The surface this binder covers is a mostly helical patch where isoleucine and leucine side chains lie among positively charged lysines and arginines. It belongs to a Streptomycetaceae protein annotated as large ribosomal subunit protein bL12 C-terminal domain-containing protein, and the sequence here may be just one domain of it.

Target sequence: MLFSAIERKVDRVERRIRLMERRQELILRHLGIEEVDAPDLREINELVRQGKKIQAIKAYRELTGAGLKEAKEAVERLPGNV

Starting design, a 76-residue minibinder: SFENMSPTEKVSVLVDNTLDYMANGGSIDVLKRIVKGLQRLIDFTSSLPPSEETRGVTQELKALKDYIKEHIAENQ

Computed backbone of the complex, before any changes:
């Protein structure tokens, strides 16, 4: 089935990335960091002001559902962007 | 759960996890390996019968690959 083959290949790449991040996830859980609500525009603007462009792009995608290219372009248009 | 996600949703999770890795000091060598894996995945999804979903998945994978390459170039 077409979607099954796509899903298996995506799973393989995603699993590789998650194995590399597993240590970080365990550290965050030990620090008691709770799940955060969906980001809002205030959080995104603050991330940009802090120079945290990648985090701002991620938060923008979560808020809006935008694709990566659109989110990157939108964040680059926000005040404080360099 | 991840296993029950559509291809579009799985790619969105892949993008998010990759951005997290990059934001937290992700290894350039690992990112280069991810780019190679992404290229193989892009080649596969590009070979499938065209549809809105396969085009969207391919486009998003390409956007991720390009962003990782830009990041590598900026941090080498």
């Amino acid at each position: 089935m077409l979607f099954s083959a796509i899903e298996r290949k995506v799973d393989r790449v995603e699993r590789r990335i998650r194995l590399m991040e597993r240590r970080q996830e365990l550290i965050l859980r030990h620090l008691g960091i709770e799940e955060v609500d969906a980001p809002d525009l205030r959080e995104i603007n603050e991330l940009v002001r802090q120079g945290k462009k990648i985090q701002a792009i991620k938060a923008y995608r979560e808020l809006t559902g935008a694709g990566l290219k659109e989110a990157k372009e939108a964040v680059e248009r926000l005040p404080g962007n360099v | 759960s991840f296993e029950n996600m559509s291809p579009t949703e799985k790619v969105s999770v892949l993008v998010d996890n990759t951005l997290d890795y990059m934001a937290n000091g992700g290894s350039i060598d690992v990112l280069k390996r991810i780019v190679k894996g992404l290229q193989r995945l892009i080649d596969f999804t590009s070979s499938l019968p065209p549809s809105e979903e396969t085009r969207g998945v391919t486009q998003e994978l390409k956007a991720l690959k390009d962003y990782i390459k830009e990041h590598i170039a900026e941090n080498q």

All structures and binding effects below are computed, and only experiments could confirm them. Each variant makes substitutions in the best binder so far, called the template.

## Variant 1

K10->Y/L19->M/H71->N is disfavored by the calculation relative to the starting design. Helix 1 loses a positive charge and trades a branched leucine for flexible methionine, while helix 3 loses a ring. Neither design can be placed reliably on the target, so contacts offer no explanation.

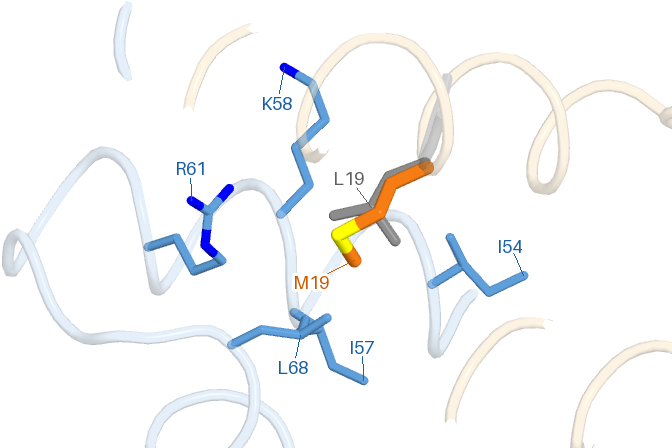
L19->M near target I54, K58 and L68, with the old binder laid onto the new pose, the old side chain gray, the new one orange and target residues blue. These views use one predicted model apiece and draw its polar contacts as dashes; the discussion ignores those that don't recur across predictions.

## Variant 2

The calculation disfavors D16->V/I34->L/P49->K. These substitutions remove an acid from helix 1, reshape a hydrophobic side chain in helix 2 and replace a rigid loop proline. Again there is no dependable pose to interpret, and the starting design remains the template.

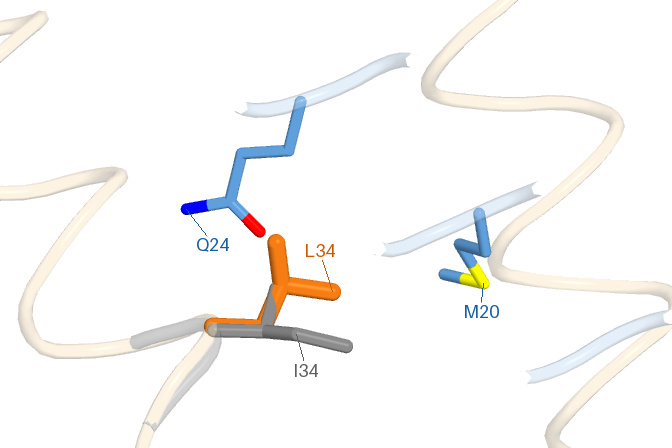
I34->L with target M20 and Q24, the old binder overlaid on the new pose.

## Variant 3

A23->G/A63->N/Y67->F is favored and becomes the template. A credible pose now appears. In helix 3, binder F67 rests against target I54, I57, L68 and K72, while binder N63 only grazes target L68 and K69. In helix 1, the backbone of binder G23 hydrogen-bonds to target Q55.

Dropping tyrosine's hydroxyl may suit the ring to its hydrophobic surroundings, and glycine may let the backbone approach more closely, but the substitutions cannot be credited separately.

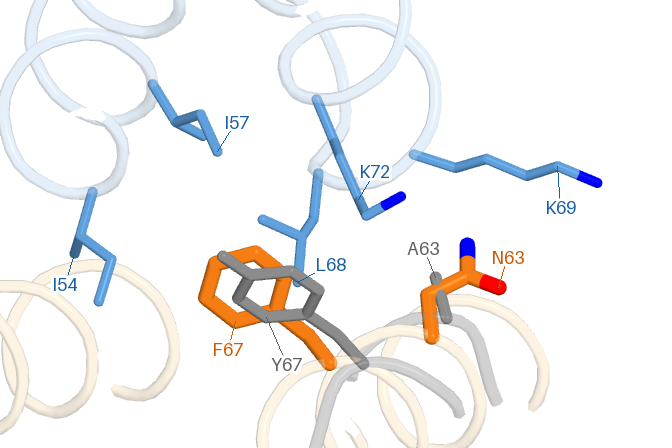
Y67->F and A63->N beside target I54, I57, L68, K69 and K72.

## Variant 4

P7->Q/V15->I/L41->N/N75->R is strongly favored, and all four substitutions carry forward. The binder adopts a different pose. In helix 1, its I15 lies against target R61 and L68 as valine did, perhaps filling the space better with its extra carbon.

Binder P7 previously touched target F3, and binder L41 touched target K9 and V10. Their polar replacements make no lasting contact, which may discourage the earlier arrangement. Binder position 75 has no stable partner before or after.

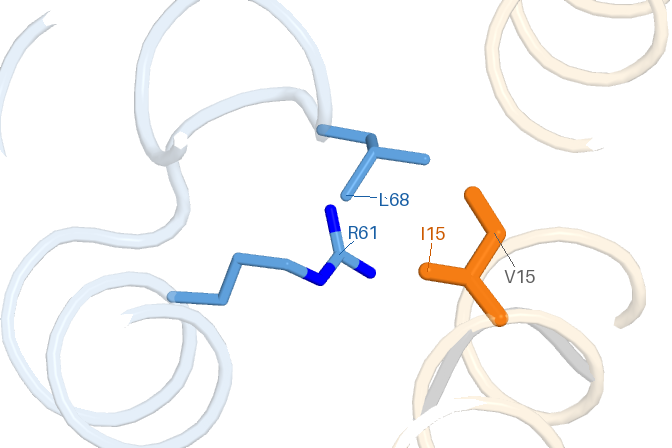
V15->I with target R61 and L68, the old binder overlaid on the new pose.

## Variant 5

N17->D/G23->A/N41->L/F67->Y is strongly disfavored, and no reliable pose remains. Three substitutions restore starting residues. Alanine could crowd the backbone hydrogen bond to target Q55, and tyrosine brings a hydroxyl to the ring that sat against target I54 and L68. Binder N17 and N41 had no persistent target contacts, though changing them may matter indirectly.

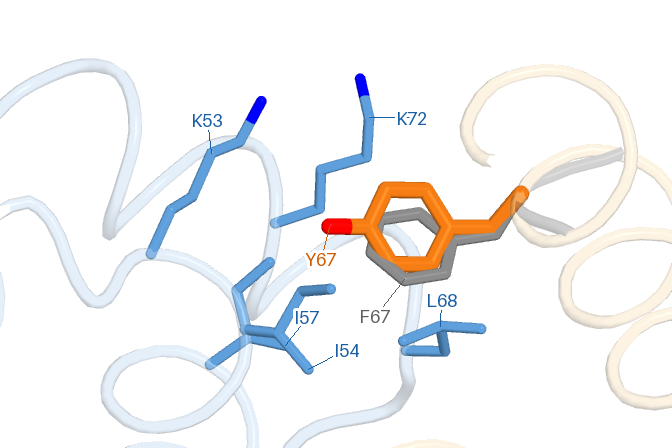
F67->Y near target I54, I57, L68 and K72, the variant superimposed on the template's pose.

## Variant 6

The calculation strongly disfavors E9->D/I15->A/E70->N, and the binder's placement becomes uncertain. Alanine is probably too small to replace binder I15 against target R61 and L68. Neutral asparagine also cannot keep the salt bridge from binder E70 to target K72. Binder E9 has no regular partner in this template.

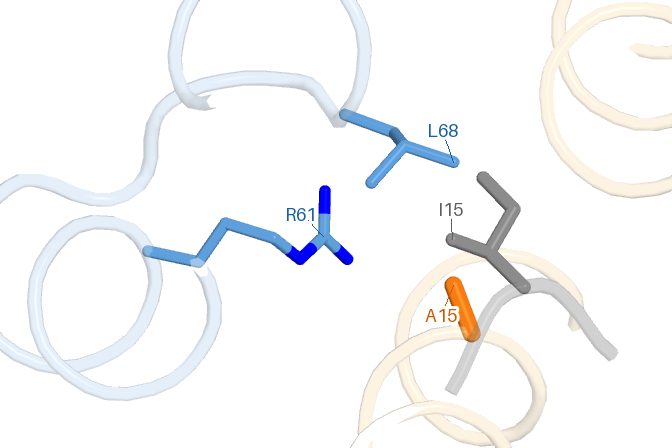
I15->A beside target R61 and L68.

## Variant 7

I15->F/N17->L/D20->W, all in helix 1, is strongly disfavored, with no trustworthy pose. Binder D20 lay against target K58 and formed a salt bridge with it, which tryptophan cannot do. Phenylalanine may be too bulky for the site beside target R61 and L68, while binder position 17 gains a hydrophobic group where it had no lasting contact.

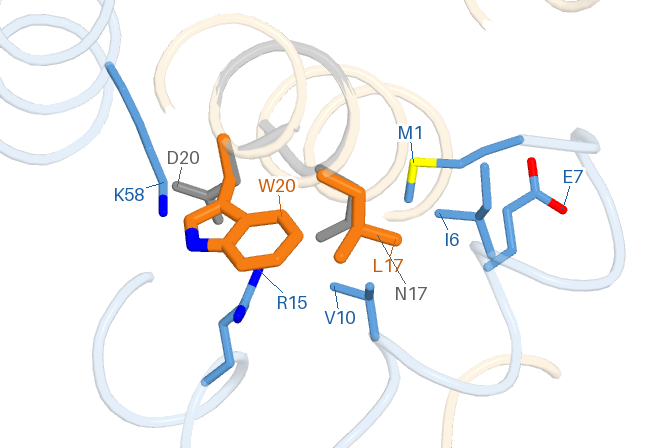
D20->W and N17->L with target residues including I6, V10 and K58, the variant superimposed on the template's pose.

## Variant 8

L14->I/Y21->A/E60->P is strongly disfavored by the calculation and cannot be positioned with confidence. Binder E60 hydrogen-bonded to the backbone of target L68. Proline lacks that side-chain acceptor and may also distort helix 3. Binder L14 and Y21 did not consistently touch the target, so any effect there may act through the binder's own fold.

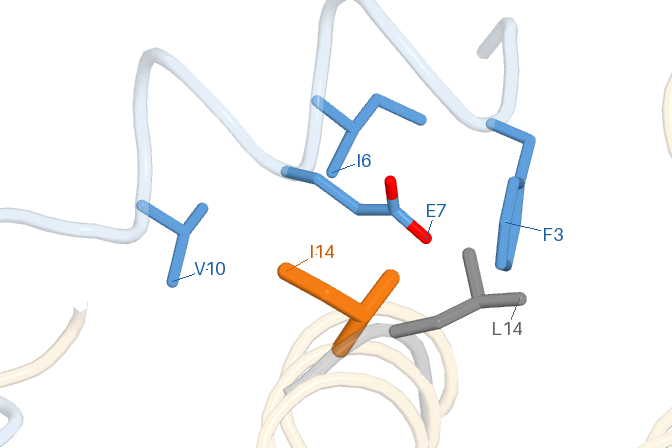
L14->I with target F3, I6, E7 and V10, the variant superimposed on the template's pose.

## Variant 9

The calculation favors E3->A/K10->R/H71->Y, making it the new template. The pose shifts, and binder Y71 in helix 3 leans on target I54 as histidine did. The larger ring may cover that hydrophobic side chain better. Binder positions 3 and 10 lack stable target contacts before and after, but their contribution cannot be excluded.

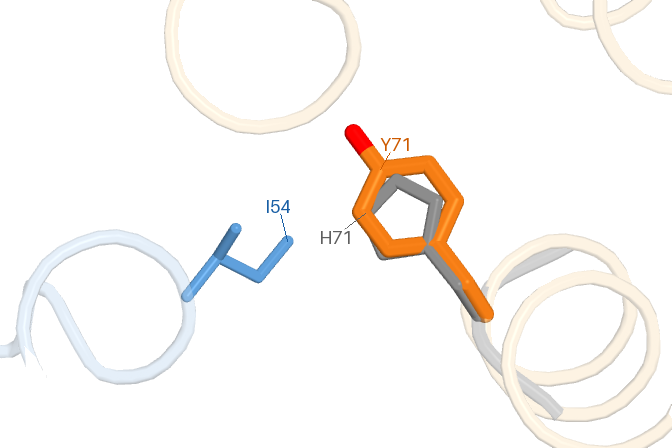
H71->Y with target I54, the old binder overlaid on the new pose.

## Variant 10

G23->Y/E60->Y/L64->F/F67->H is strongly disfavored and yields no dependable pose. Every substitution falls in the interface. Bulky tyrosines replace the residues hydrogen-bonded to target Q55 and the target L68 backbone, and a ring replaces binder L64 against target L68. Histidine is also more polar than binder F67. Both crowding and lost hydrophobic contact are plausible causes.

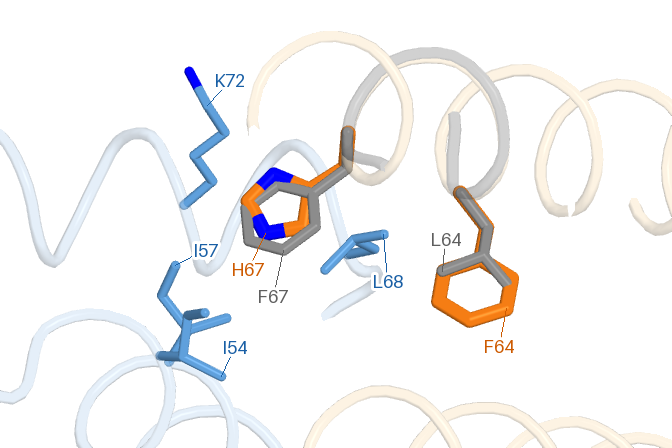
F67->H and L64->F near target I54, I57, L68 and K72, the variant superimposed on the template's pose.

## Variant 11

M5->F/E60->R/N63->E is strongly disfavored, and the binder settles into another pose. Where binder E60 hydrogen-bonded to the target L68 backbone, arginine now puts a positive charge near target R61, suggesting repulsion. Binder loop position 5 loses a faint contact with target R8, while binder position 63 still only brushes target L68 and K69.

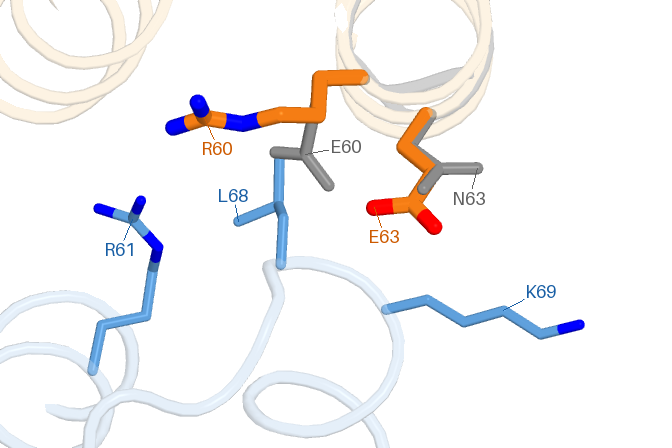
E60->R and N63->E with target R61, L68 and K69, the old binder overlaid on the new pose.

## Variant 12

The calculation strongly disfavors N4->Y/S12->D/L19->Y/D20->R and finds no convincing placement. Arginine replaces the acid paired with target K58, probably turning attraction into repulsion. Tyrosine may not fit where binder L19 nestled among target I54, K58 and L68. Binder S12 hydrogen-bonded to target R61, and although aspartate could complement that charge, its own effect is hidden here.

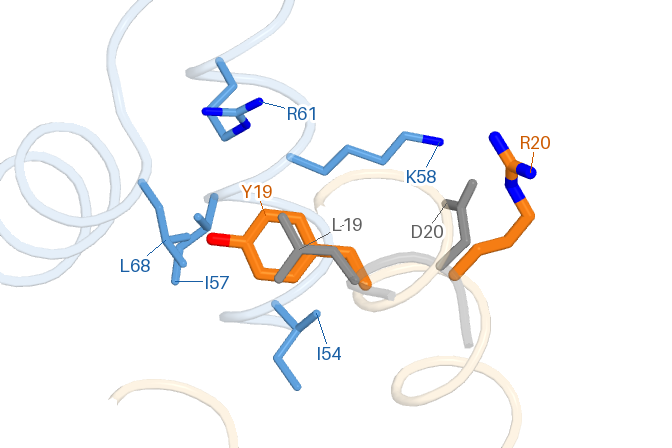
D20->R and L19->Y near target I54, K58 and L68, the variant superimposed on the template's pose.

## Variant 13

N4->D/I15->V/F67->Y/I68->V is strongly disfavored. As the pose shifts, binder position 15 leaves target R61 and L68 for target I54. Binder Y67 keeps the ring's contact with target I54 and L68, exchanges target I57 and K72 for K58, and hydrogen-bonds to target R61. That new bond apparently does not compensate for the rearranged packing. Binder positions 4 and 68 still have no lasting target contact.

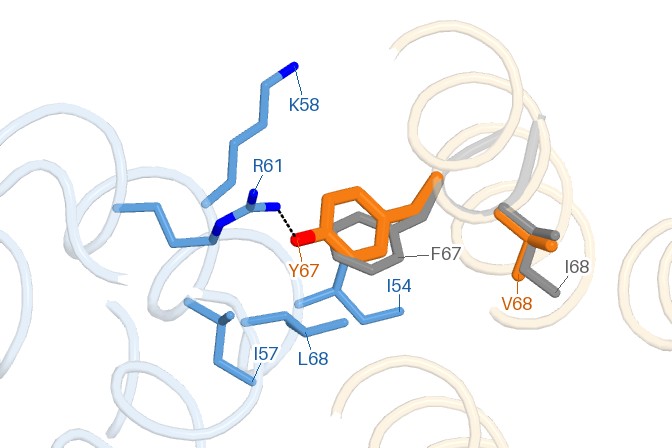
F67->Y and I68->V with target I54, K58, R61 and L68, the old binder overlaid on the new pose.

## Variant 14

M5->Y/M22->Y/E60->I is strongly disfavored by the calculation, leaving the pose unresolved. Isoleucine's side chain cannot accept a hydrogen bond from the target L68 backbone. A rigid tyrosine may also fit target I54 less well than flexible binder M22 did. Binder M5 had only a glancing contact with target R8.

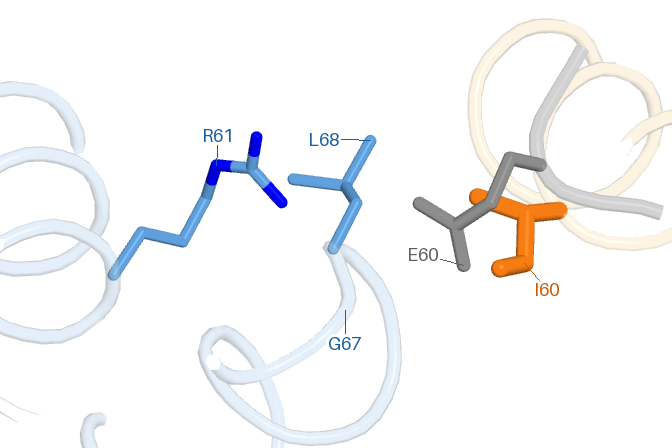
E60->I near target R61, G67 and L68, the variant superimposed on the template's pose.

## Variant 15

N4->D/L19->A/E60->K is strongly disfavored and has no reliable placement. Alanine probably leaves a gap where binder L19 met target I54, K58 and L68. Lysine removes the acceptor for the target L68 backbone and brings positive charge to an already basic surface. Binder N4, in a loop, had no stable contact to lose.

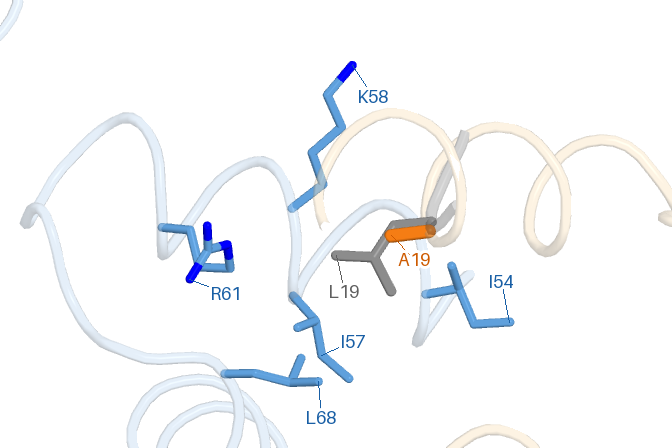
L19->A near target I54, K58 and L68, the variant superimposed on the template's pose.

## Variant 16

The calculation strongly disfavors L19->F/D20->W/E60->R, giving no clear pose. The binder loses the acids that engaged target K58 and the target L68 backbone, and phenylalanine may overfill the leucine's site beside target I54. Binder L19 never changes alone, so its preferred size remains an inference.

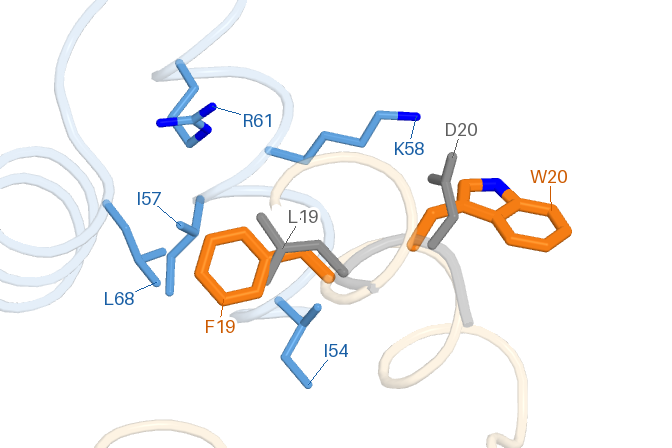
L19->F and D20->W near target I54, K58 and L68, the variant superimposed on the template's pose.

## The resulting design

Variant 9, which also carries the substitutions of variants 3 and 4, is the best overall. It is strongly favored over the starting design, and its interface is predicted with confidence.

Final sequence: SFANMSQTERVSVLIDNTLDYMGNGGSIDVLKRIVKGLQRNIDFTSSLPPSEETRGVTQELKNLKDFIKEYIAERQ

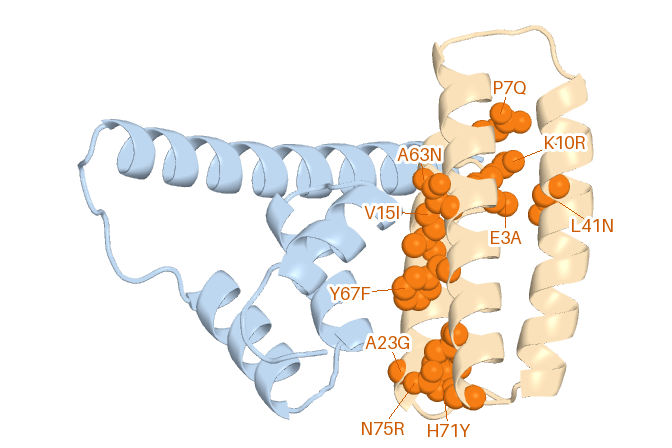
The whole final complex, with the target pale blue, the binder pale orange and side chains that differ from the start as orange spheres.

## What this target wants

The predictions favor a hydrophobic center presented by binder helices 1 and 3. Binder I15, L19 and L64 supply medium-sized aliphatic side chains around target L68, binder M22 and Y71 cover target I54, and the nonpolar ring of binder F67 reaches both.

Around this center, they favor acids facing the target's positive charges. In the final model, binder E9, D16, D20 and E70 form salt bridges with target R12, R61, K58 and K72, respectively. Binder E60 hydrogen-bonds to the target L68 backbone, while the small binder residues S12 and G23 hydrogen-bond to target R61 and Q55.

Because substitutions come in groups, advice on any single position is tentative. On the binder, the predictions argue against replacing the acids at 20 and 60, enlarging G23, restoring the hydroxyl at 67, or making positions 15 and 19 smaller or aromatic.